# A minibinder at the surface of a Leptolyngbya response regulator

The target was a response regulator from Leptolyngbya sp. FACHB-16, possibly a single domain of the full protein.

Target sequence: MLQNVLLVAEDNPDDRLLMQHAWSHRPHVQLFLVEDGEEVIDFLAHQGTYTQSDSFPRPDLILLDLRMPRRNGFEVLEALKKHPDWKAIPIVVVTTSNAVEDVYRAYELGANSYISKPQTIQEIFELADSLDQYWFGRACLPRKLHSNLFSSDR

Starting minibinder sequence: MLSVAEYEGLNFDEIGREAIKTYREARNNPEIRREFRKLLRRLIRVFRKKGEEETVWILEWLLSLL

Structure prediction before any mutation:
């Protein structure tokens, strides 16, 4: 079975390290961390530092913070969900905003979930466990289905 | 860089956050890296004796990155 590919956009370097730790003991998950919304686009388009497509595979799931420099999370979400090759990738918004209009707007733009950003290290670990159990344990993911369509048992 | 005694006064979240902050400084400074490795080894021994397994896990992980 292919590893599940998780792409996380997080601009805080301490939180990126905590995410790396939270996912480090899950051998079925290959984690990629990017610093902002432009890097999410670059990763998917194999641009900038992500040109080696074999090293930067298509994500099965994207965690996206709405509050990032250069290109805010709503702009990133909209761009991803309008793109014919990327719109099928599930996007979970993880952000500090609890504003009703932000929640509503994120779902209108195609977010698959909206989660309040954890405040403690223990909450980060618990969120990782919850996301892993549902998205990689129970959900049917488009990349996995694509791989099956090209298997030798057609 | 906090002392062992100062770390012992912190809760799990504070220990993890402080250690990560120091790790980021250590990445860019060989003198700090050397001293932080020594501190991490001492902290791991202290917290392992206390049975603080989650704290030991984060500290061992940071040590492995240095």
């Amino acid at each position: 079975m292919l590893q599940n590919v998780l792409l996380v956009a997080e601009d805080n370097p301490d939180d990126r390290l905590l995410m790396q730790h939270a996912w480090s003991h899950r051998p079925h998950v290959q984690l990629f961390l990017v610093e902002d919304g432009e890097e999410v686009i670059d990763f998917l388009a194999h641009q900038g530092t992500y040109t080696q497509s074999d090293s930067f595979p298509r994500p099965d799931l994207i965690l996206l913070d709405l509050r990032m420099p250069r290109r805010n999370g709503f702009e990133v979400l909209e761009a991803l969900k309008k793109h014919p090759d990327w719109k099928a990738i599930p996007i979970v918004v993880v952000t500090t905003s609890n504003a009703v209009e932000d929640v509503y707007r994120a779902y209108e733009l195609g977010a698959n979930s909206y989660i309040s950003k954890p405040q403690t290290i223990q909450e980060i670990f618990e969120l990782a466990d919850s996301l892993d159990q549902y998205w990689f344990g129970r959900a049917c993911l488009p990349r996995k289905l694509h791989s099956n369509l090209f298997s030798s048992d057609r | 860089m906090l002392s062992v005694a100062e770390y012992e006064g912190l809760n799990f979240d504070e220990i993890g956050r402080e250690a990560i902050k120091t790790y980021r400084e250590a990445r860019n400074n060989p003198e700090i890296r050397r001293e932080f490795r020594k501190l991490l080894r001492r902290l791991i021994r202290v917290f392992r004796k206390k049975g603080e397994e989650e704290t030991v896990w984060i500290l061992e992980w940071l040590l492995s990155l240095l």

Nothing was measured in a laboratory, so every structure and outcome below is a computational prediction.

## Binder helix 2 opposite target Asp15

The first variant, R17E, was a poorer predicted binder than the starting design, which served as the initial template. Binder Arg17, in helix 2, had formed a salt bridge with target Asp15, whereas the glutamate variant could not be placed on the target with confidence. Reversing the charge probably turned an attraction into a repulsion between carboxylates.

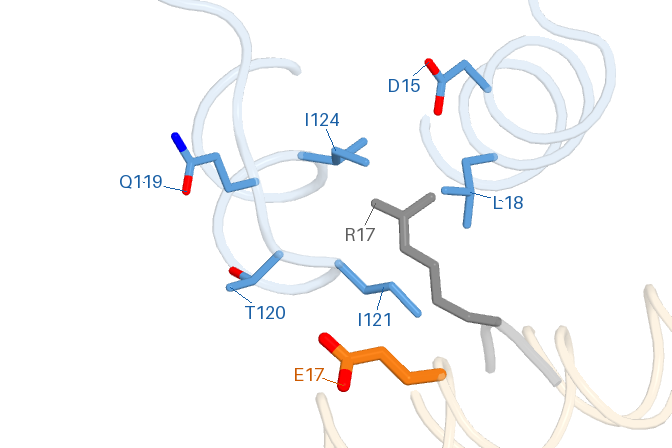
R17E near target Asp15, Leu18 and Ile121, with the old side chain in gray, the new one in orange and target residues in blue. Only one of the repeated predictions is pictured each time, with dashes for its possible hydrogen bonds; the description keeps to bonds found in a majority of the models.

R17I also came out behind in the prediction. The salt bridge to target Asp15 gave way to an uncertain binding mode. Isoleucine carries no charge to repel the aspartate, but neither can it pair with it, which suggested that a polar partner was needed there.

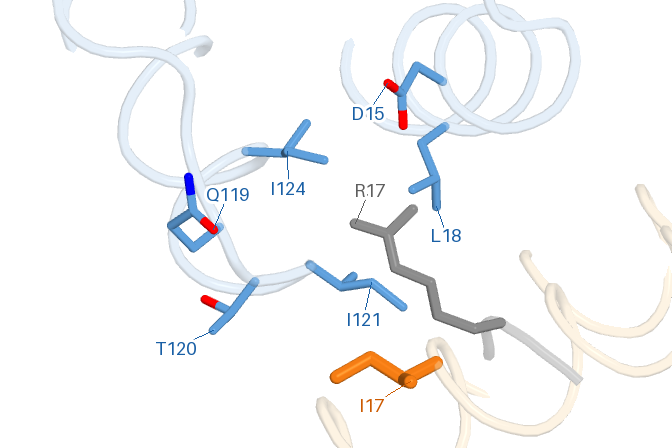
R17I beside target Asp15, Leu18 and Ile121.

## Helix 4 and the contacts around target Leu17 and His21

I58P was predicted to be deleterious. Binder Ile58, in helix 4, had rested against target His21, Ile121 and Phe125, and no reliable complex emerged with proline. Lacking a backbone amide hydrogen, proline may have distorted the helix as well as removing much of the packing surface.

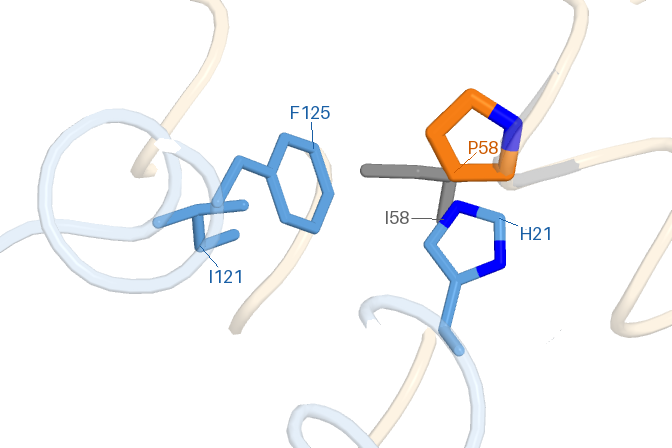
I58P, overlaid on the earlier design's pose, with target His21, Ile121 and Phe125.

With E54S the prediction was essentially unchanged, and the template was retained. Binder Glu54, also in helix 4, had only grazed target Phe125, and serine made no lasting contact. So marginal an interaction appeared to be dispensable.

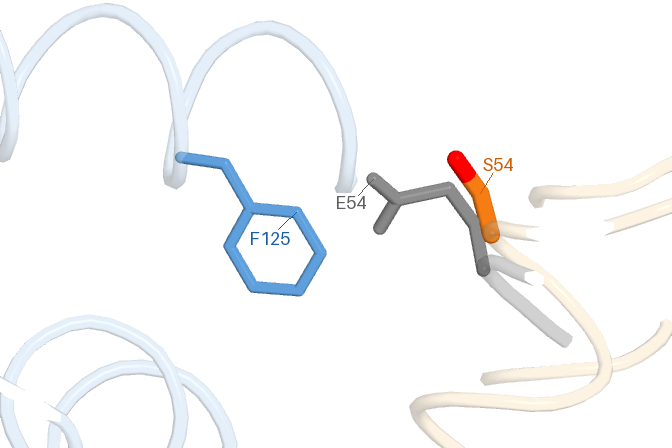
E54S near target Phe125.

The modelled interface deteriorated with Y23F. Binder Tyr23, in helix 2, had packed against target Leu17, while the phenylalanine variant found no dependable placement. The edit removed only a hydroxyl, which had no evident hydrogen bond to the target, so the contacts did not explain the loss.

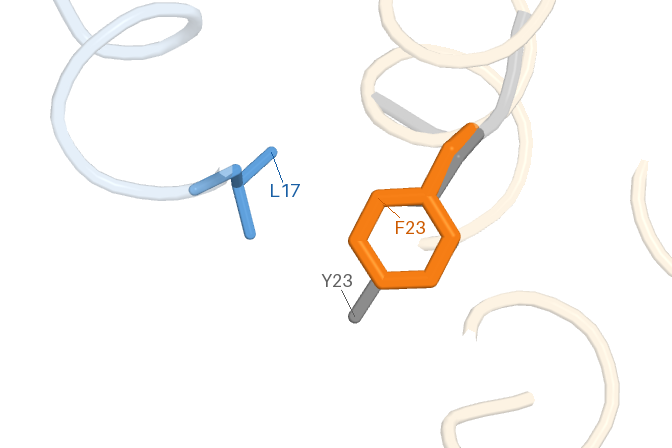
Y23F, superimposed on the earlier design's pose, beside target Leu17.

I58L brought a predicted gain and became the template. Where binder Ile58 had touched target His21, Ile121 and Phe125, leucine packed against His21 alone, so additional contact was not the explanation. Leucine branches farther from the backbone and is generally more comfortable in a helix, and it may have let helix 4 sit better against the target.

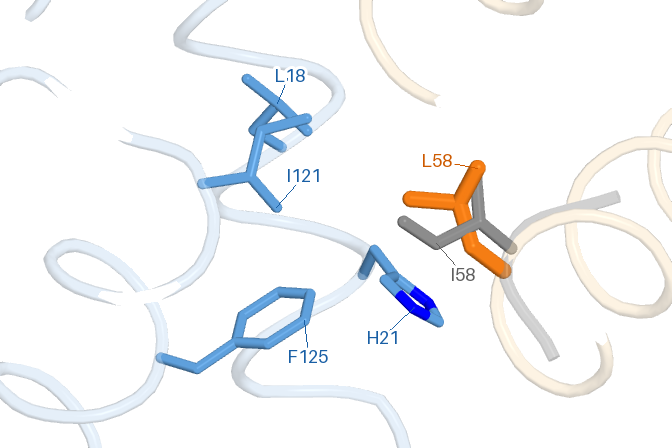
I58L among target Leu18, His21, Ile121 and Phe125.

The variant R24I/E54Y/W61Y suffered a large predicted loss. In the template, binder Arg24 had packed against target Pro13 and Leu17 and formed a salt bridge with Asp14. Binder Glu54 had brushed target Gln122 and Phe125, and binder Trp61 had covered target Leu17, Gln20 and His21. The variant had no trustworthy binding mode. Losing the charge pair or shrinking the broad indole ring could each have been costly, but the edits were not tested separately.

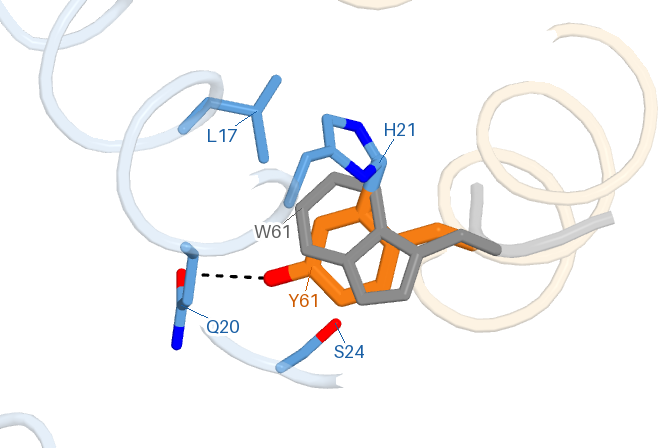
W61Y facing target Leu17, Gln20, His21 and Ser24.

## Helix 2, its preceding loop and the target's Asp14–Leu18 patch

R17F came out behind the template in the prediction. In this template, binder Arg17 made only glancing contact with target Asp15, Gln119, Thr120 and Ile121, yet replacing it with phenylalanine left the complex poorly defined. A purely nonpolar ring, like isoleucine before it, offered nothing to the nearby carboxylate.

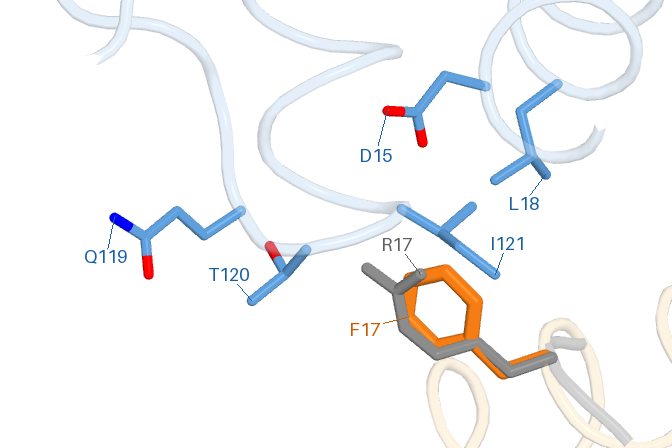
R17F near target Asp15, Gln119, Thr120 and Ile121.

I20V/K21R/W57A was a much better predicted binder and was adopted as the template. In helix 2, binder Ile20 had packed against target Asp14 and Leu18, and the smaller valine contacted Leu17 as well. Binder Lys21 had made no steady contact, while arginine just reached target Asp14. In helix 4, binder Trp57 had lain against target His21, His25 and Phe125, with a hydrogen bond to His25, whereas alanine only skimmed His21.

The predicted gain thus came despite the loss of a large aromatic contact. Smaller side chains may have allowed the helices to settle more favorably, although no single edit could be credited.

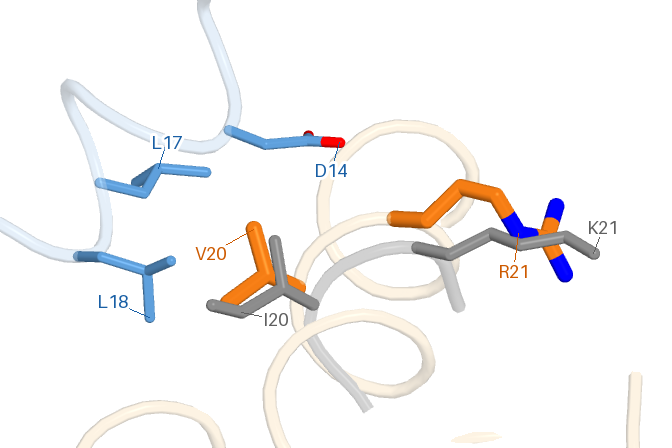
I20V and K21R alongside target Asp14, Leu17 and Leu18.

L10M was predicted to be neutral and was not carried forward. Neither leucine nor methionine at this binder loop position engaged the target consistently. Binder Arg17 picked up packing against target Ile121, without an appreciable effect on the outcome.

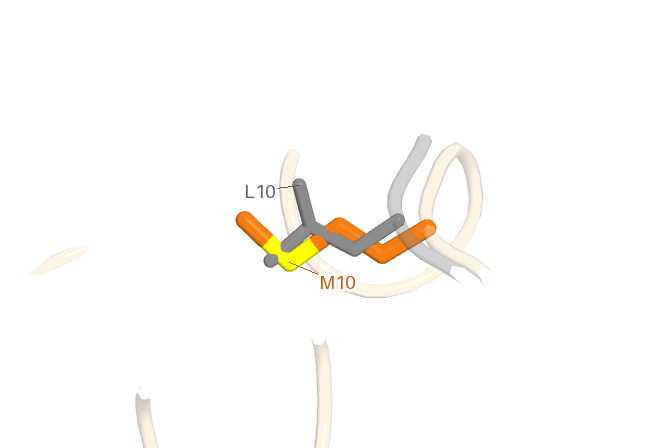
L10M, with no target residue close enough to be drawn.

The modelled interface improved with R17Y, and this variant became the template. Binder Arg17 had by then formed a salt bridge with target Asp15 and a hydrogen bond to the backbone of Gln119. Tyrosine instead packed against target Asp14, Leu18 and Ile121 while hydrogen bonding to Asp15, and binder Arg21 gained a salt bridge with target Asp14.

Tyrosine seemed to suit both sides of this mixed patch, with a ring for the hydrophobic residues and a hydroxyl for the carboxylate. The predicted loss with phenylalanine supported a role for the hydroxyl, although that comparison had been made on an earlier template.

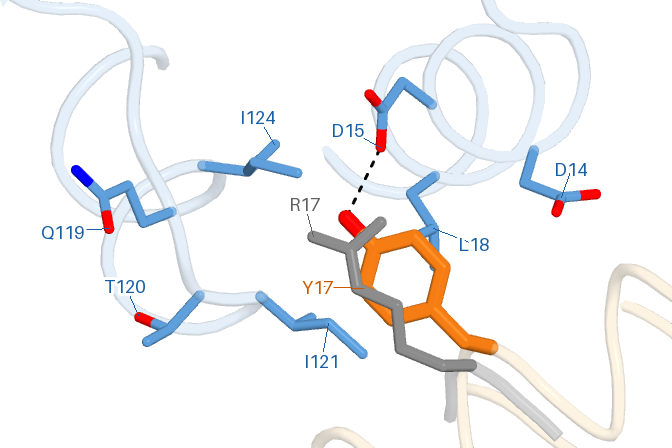
R17Y among target Asp14, Asp15, Leu18 and Ile121.

## Across the two contact helices

Y17N/L58S/W61T fell far behind in the prediction. Binder Tyr17 had supplied packing and the hydrogen bond to target Asp15, binder Leu58 had leaned on target His21, and binder Trp61 had spanned target Leu17, Gln20, His21 and Ser24. With small polar residues at all these positions, no convincing complex formed. Stripping nonpolar surface from both helices was a likely cause, but the share of each edit was unknown.

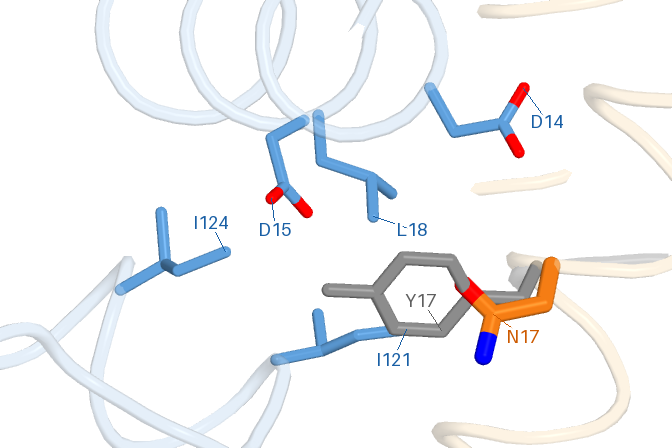
Y17N, laid onto the earlier design's pose, with target Asp14, Asp15, Leu18 and Ile121.

L58Y was predicted to be strongly deleterious. The packing of binder Leu58 against target His21 was replaced by an unresolved binding mode. The long, rigid ring was probably too bulky for a site that had accommodated isoleucine and favored leucine.

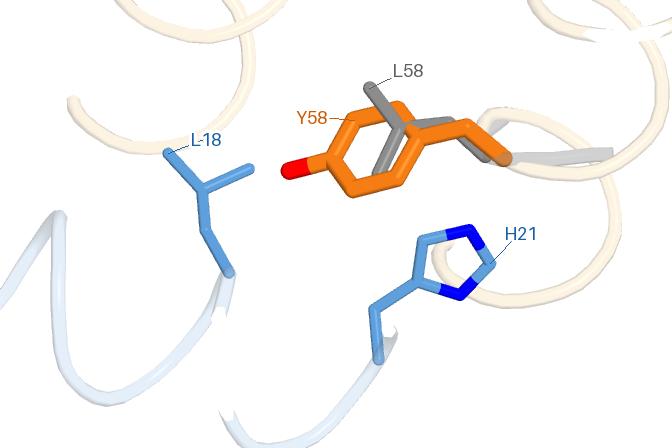
L58Y, overlaid on the earlier design's pose, near target Leu18 and His21.

A large predicted loss followed F12W/D13L/A57Q. In helix 2, binder Phe12 had packed against target Ile121 and Phe125, while binder Asp13 had contacted target Thr120 and hydrogen bonded to the backbone of Ile121. Binder Ala57 had lightly touched target His21. The variant could not be positioned reliably. Leucine's side chain cannot accept a hydrogen bond from a backbone amide, and tryptophan or glutamine may have crowded their sites, but these possibilities could not be separated.

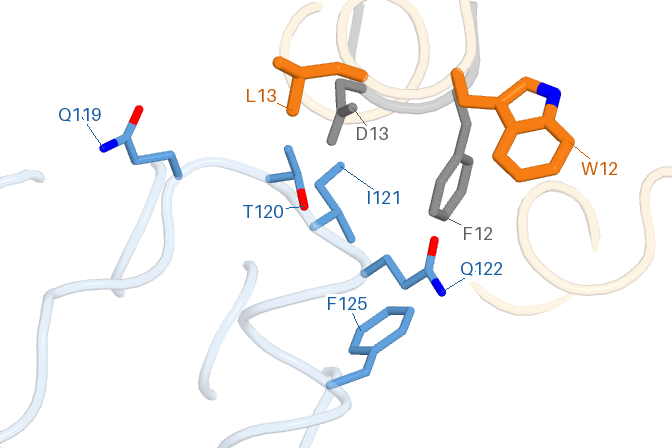
F12W and D13L, superimposed on the earlier design's pose, beside target Thr120, Ile121 and Phe125.

The modelled interface deteriorated sharply with Y17H. Histidine at binder position 17 kept the packing against target Ile121, but lost tyrosine's contacts with Asp14 and Leu18 and its hydrogen bond to Asp15. Elsewhere, the salt bridge from binder Arg21 to target Asp14 disappeared, as did the contact between binder Trp61 and target Ser24. Although aromatic and polar, histidine was probably too short to span the patch.

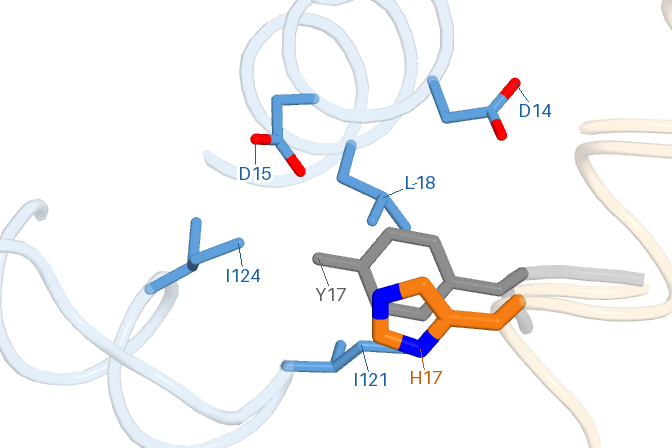
Y17H with target Asp14, Asp15, Leu18 and Ile121.

D13Y/R24I/W61L was a far poorer predicted binder and yielded no dependable pose. The edits removed the binder's Asp13 carboxylate from the target's Ile121 backbone, its Arg24 charge from target Asp14, and its Trp61 ring from the surface running from target Leu17 to Ser24. The replacements were largely nonpolar and could not be expected to reproduce those polar pairings. As in the earlier variant containing R24I, Trp61 changed too, so neither position could be blamed alone.

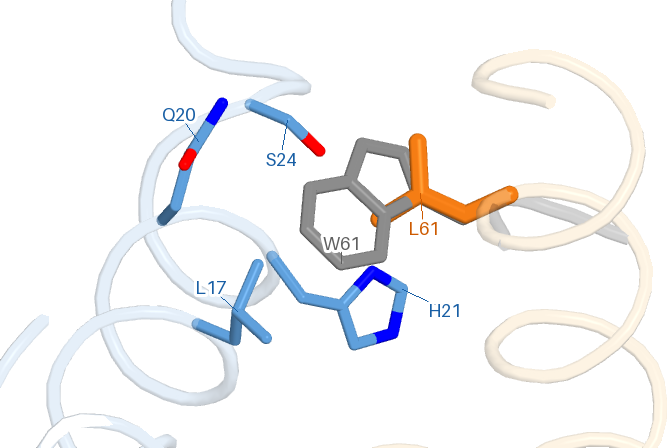
W61L, laid onto the earlier design's pose, opposite target Leu17, Gln20, His21 and Ser24.

Y17R/R21K/L58I, which restored the starting residues at these positions, produced a large predicted loss. The template's binder Tyr17 had bridged target Asp15 and the neighboring hydrophobic residues, binder Arg21 had paired with target Asp14, and binder Leu58 had met target His21. The variant's placement was uncertain. This agreed with the separate predicted gains from R17Y and I58L, and it showed that Val20 and Ala57 were not sufficient by themselves. The contribution of Arg21 remained unresolved.

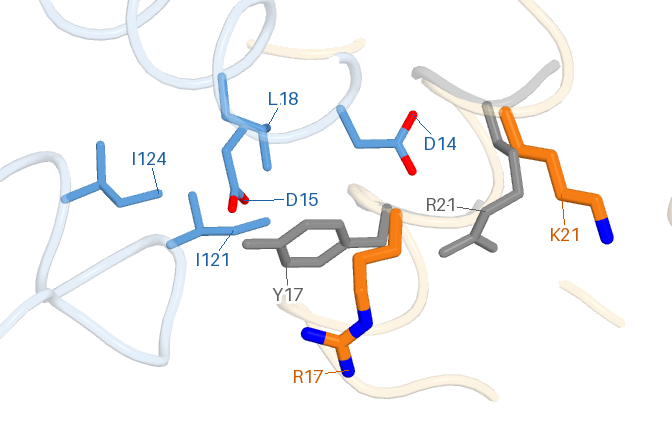
Y17R and R21K, overlaid on the earlier design's pose, near target Asp14, Asp15, Leu18 and Ile121.

## The Asp15 patch and binder helix 3

Y17L came out far behind in the prediction. Leucine at binder position 17 only brushed target Asp14, Leu18 and Ile121, against which tyrosine had packed, and it made no hydrogen bond to Asp15. Binder Arg21 gained packing against target Asp14, but this did not compensate. Hydrophobicity without reach or a polar tip again appeared inadequate.

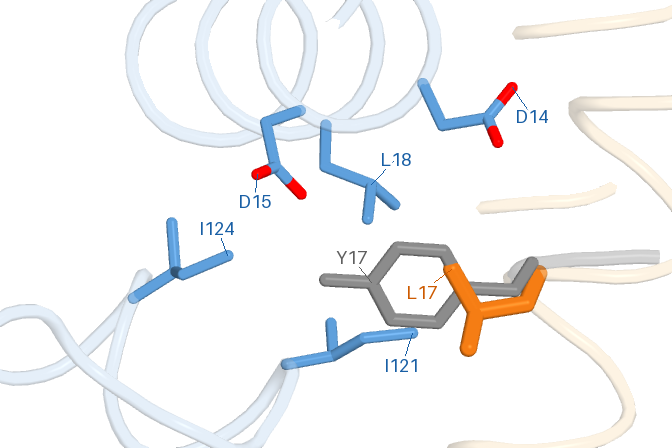
Y17L among target Asp14, Asp15, Leu18 and Ile121.

I32L made little predicted difference, and the template stayed as it was. At this position in binder helix 3, neither residue had a steady contact with the target. The variant lost the salt bridge between binder Arg21 and target Asp14 and the contact between binder Trp61 and target Ser24. Their loss was tolerated here, suggesting that the Y17H outcome owed more to position 17 itself.

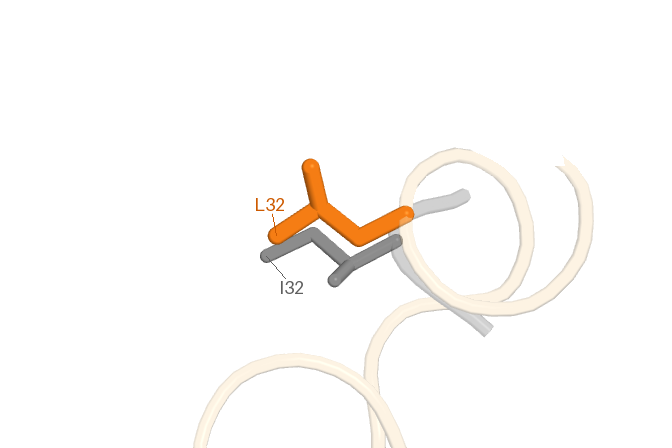
I32L, with no target residue near enough to be shown.

## The assembled interface

The best design overall carried R17Y/I20V/K21R/W57A/I58L. It was a far better predicted binder than the starting design, and its interface was modelled with confidence.

Final minibinder sequence: MLSVAEYEGLNFDEIGYEAVRTYREARNNPEIRREFRKLLRRLIRVFRKKGEEETVALLEWLLSLL

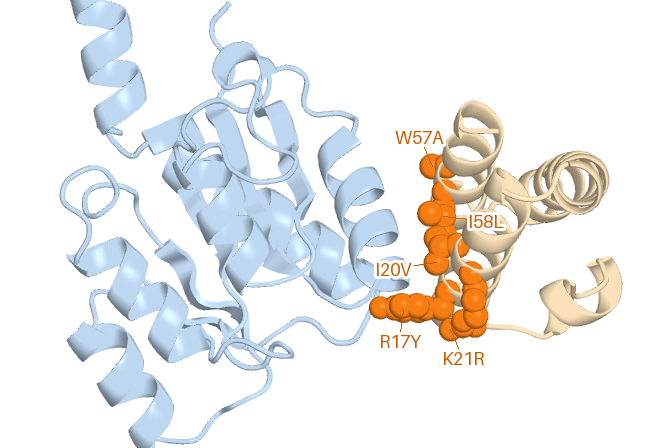
The whole final complex, with the target in pale blue, the binder in pale orange and side chains that differ from the start as orange spheres.

## What the target asks of a binder

The predictions favored a binder whose helices 2 and 4 combined closely fitted packing with well-placed polar groups. Binder position 17 called for a long side chain able to donate a hydrogen bond to target Asp15. Tyrosine, which also packed against target Leu18 and Ile121, was preferred to arginine, while acidic, purely nonpolar or shorter residues were disfavored. Binder position 58 favored leucine against target His21, with proline and bulky tyrosine to be avoided. Binder Tyr23, beside target Leu17, was preferred to phenylalanine for reasons the contacts did not reveal.

Other preferences rested on combined edits and were less certain. The binder's Val20, Arg21 and Ala57 were favored as a set, placing a compact hydrophobic residue against target Leu17 and Leu18, a positive charge near Asp14 and little bulk beside His21. The predictions also favored keeping binder Phe12 against target Ile121 and Phe125, binder Asp13 at the target's Ile121 backbone, binder Arg24 paired with target Asp14, and binder Trp61 across target Leu17, Gln20 and His21. Binder positions 10, 32 and 54 tolerated the single edits tried. Overall, the predictions favored fit and chemical matching over sheer contact area, since both I58L and the variant containing W57A gave up contacts at those positions and still came out ahead.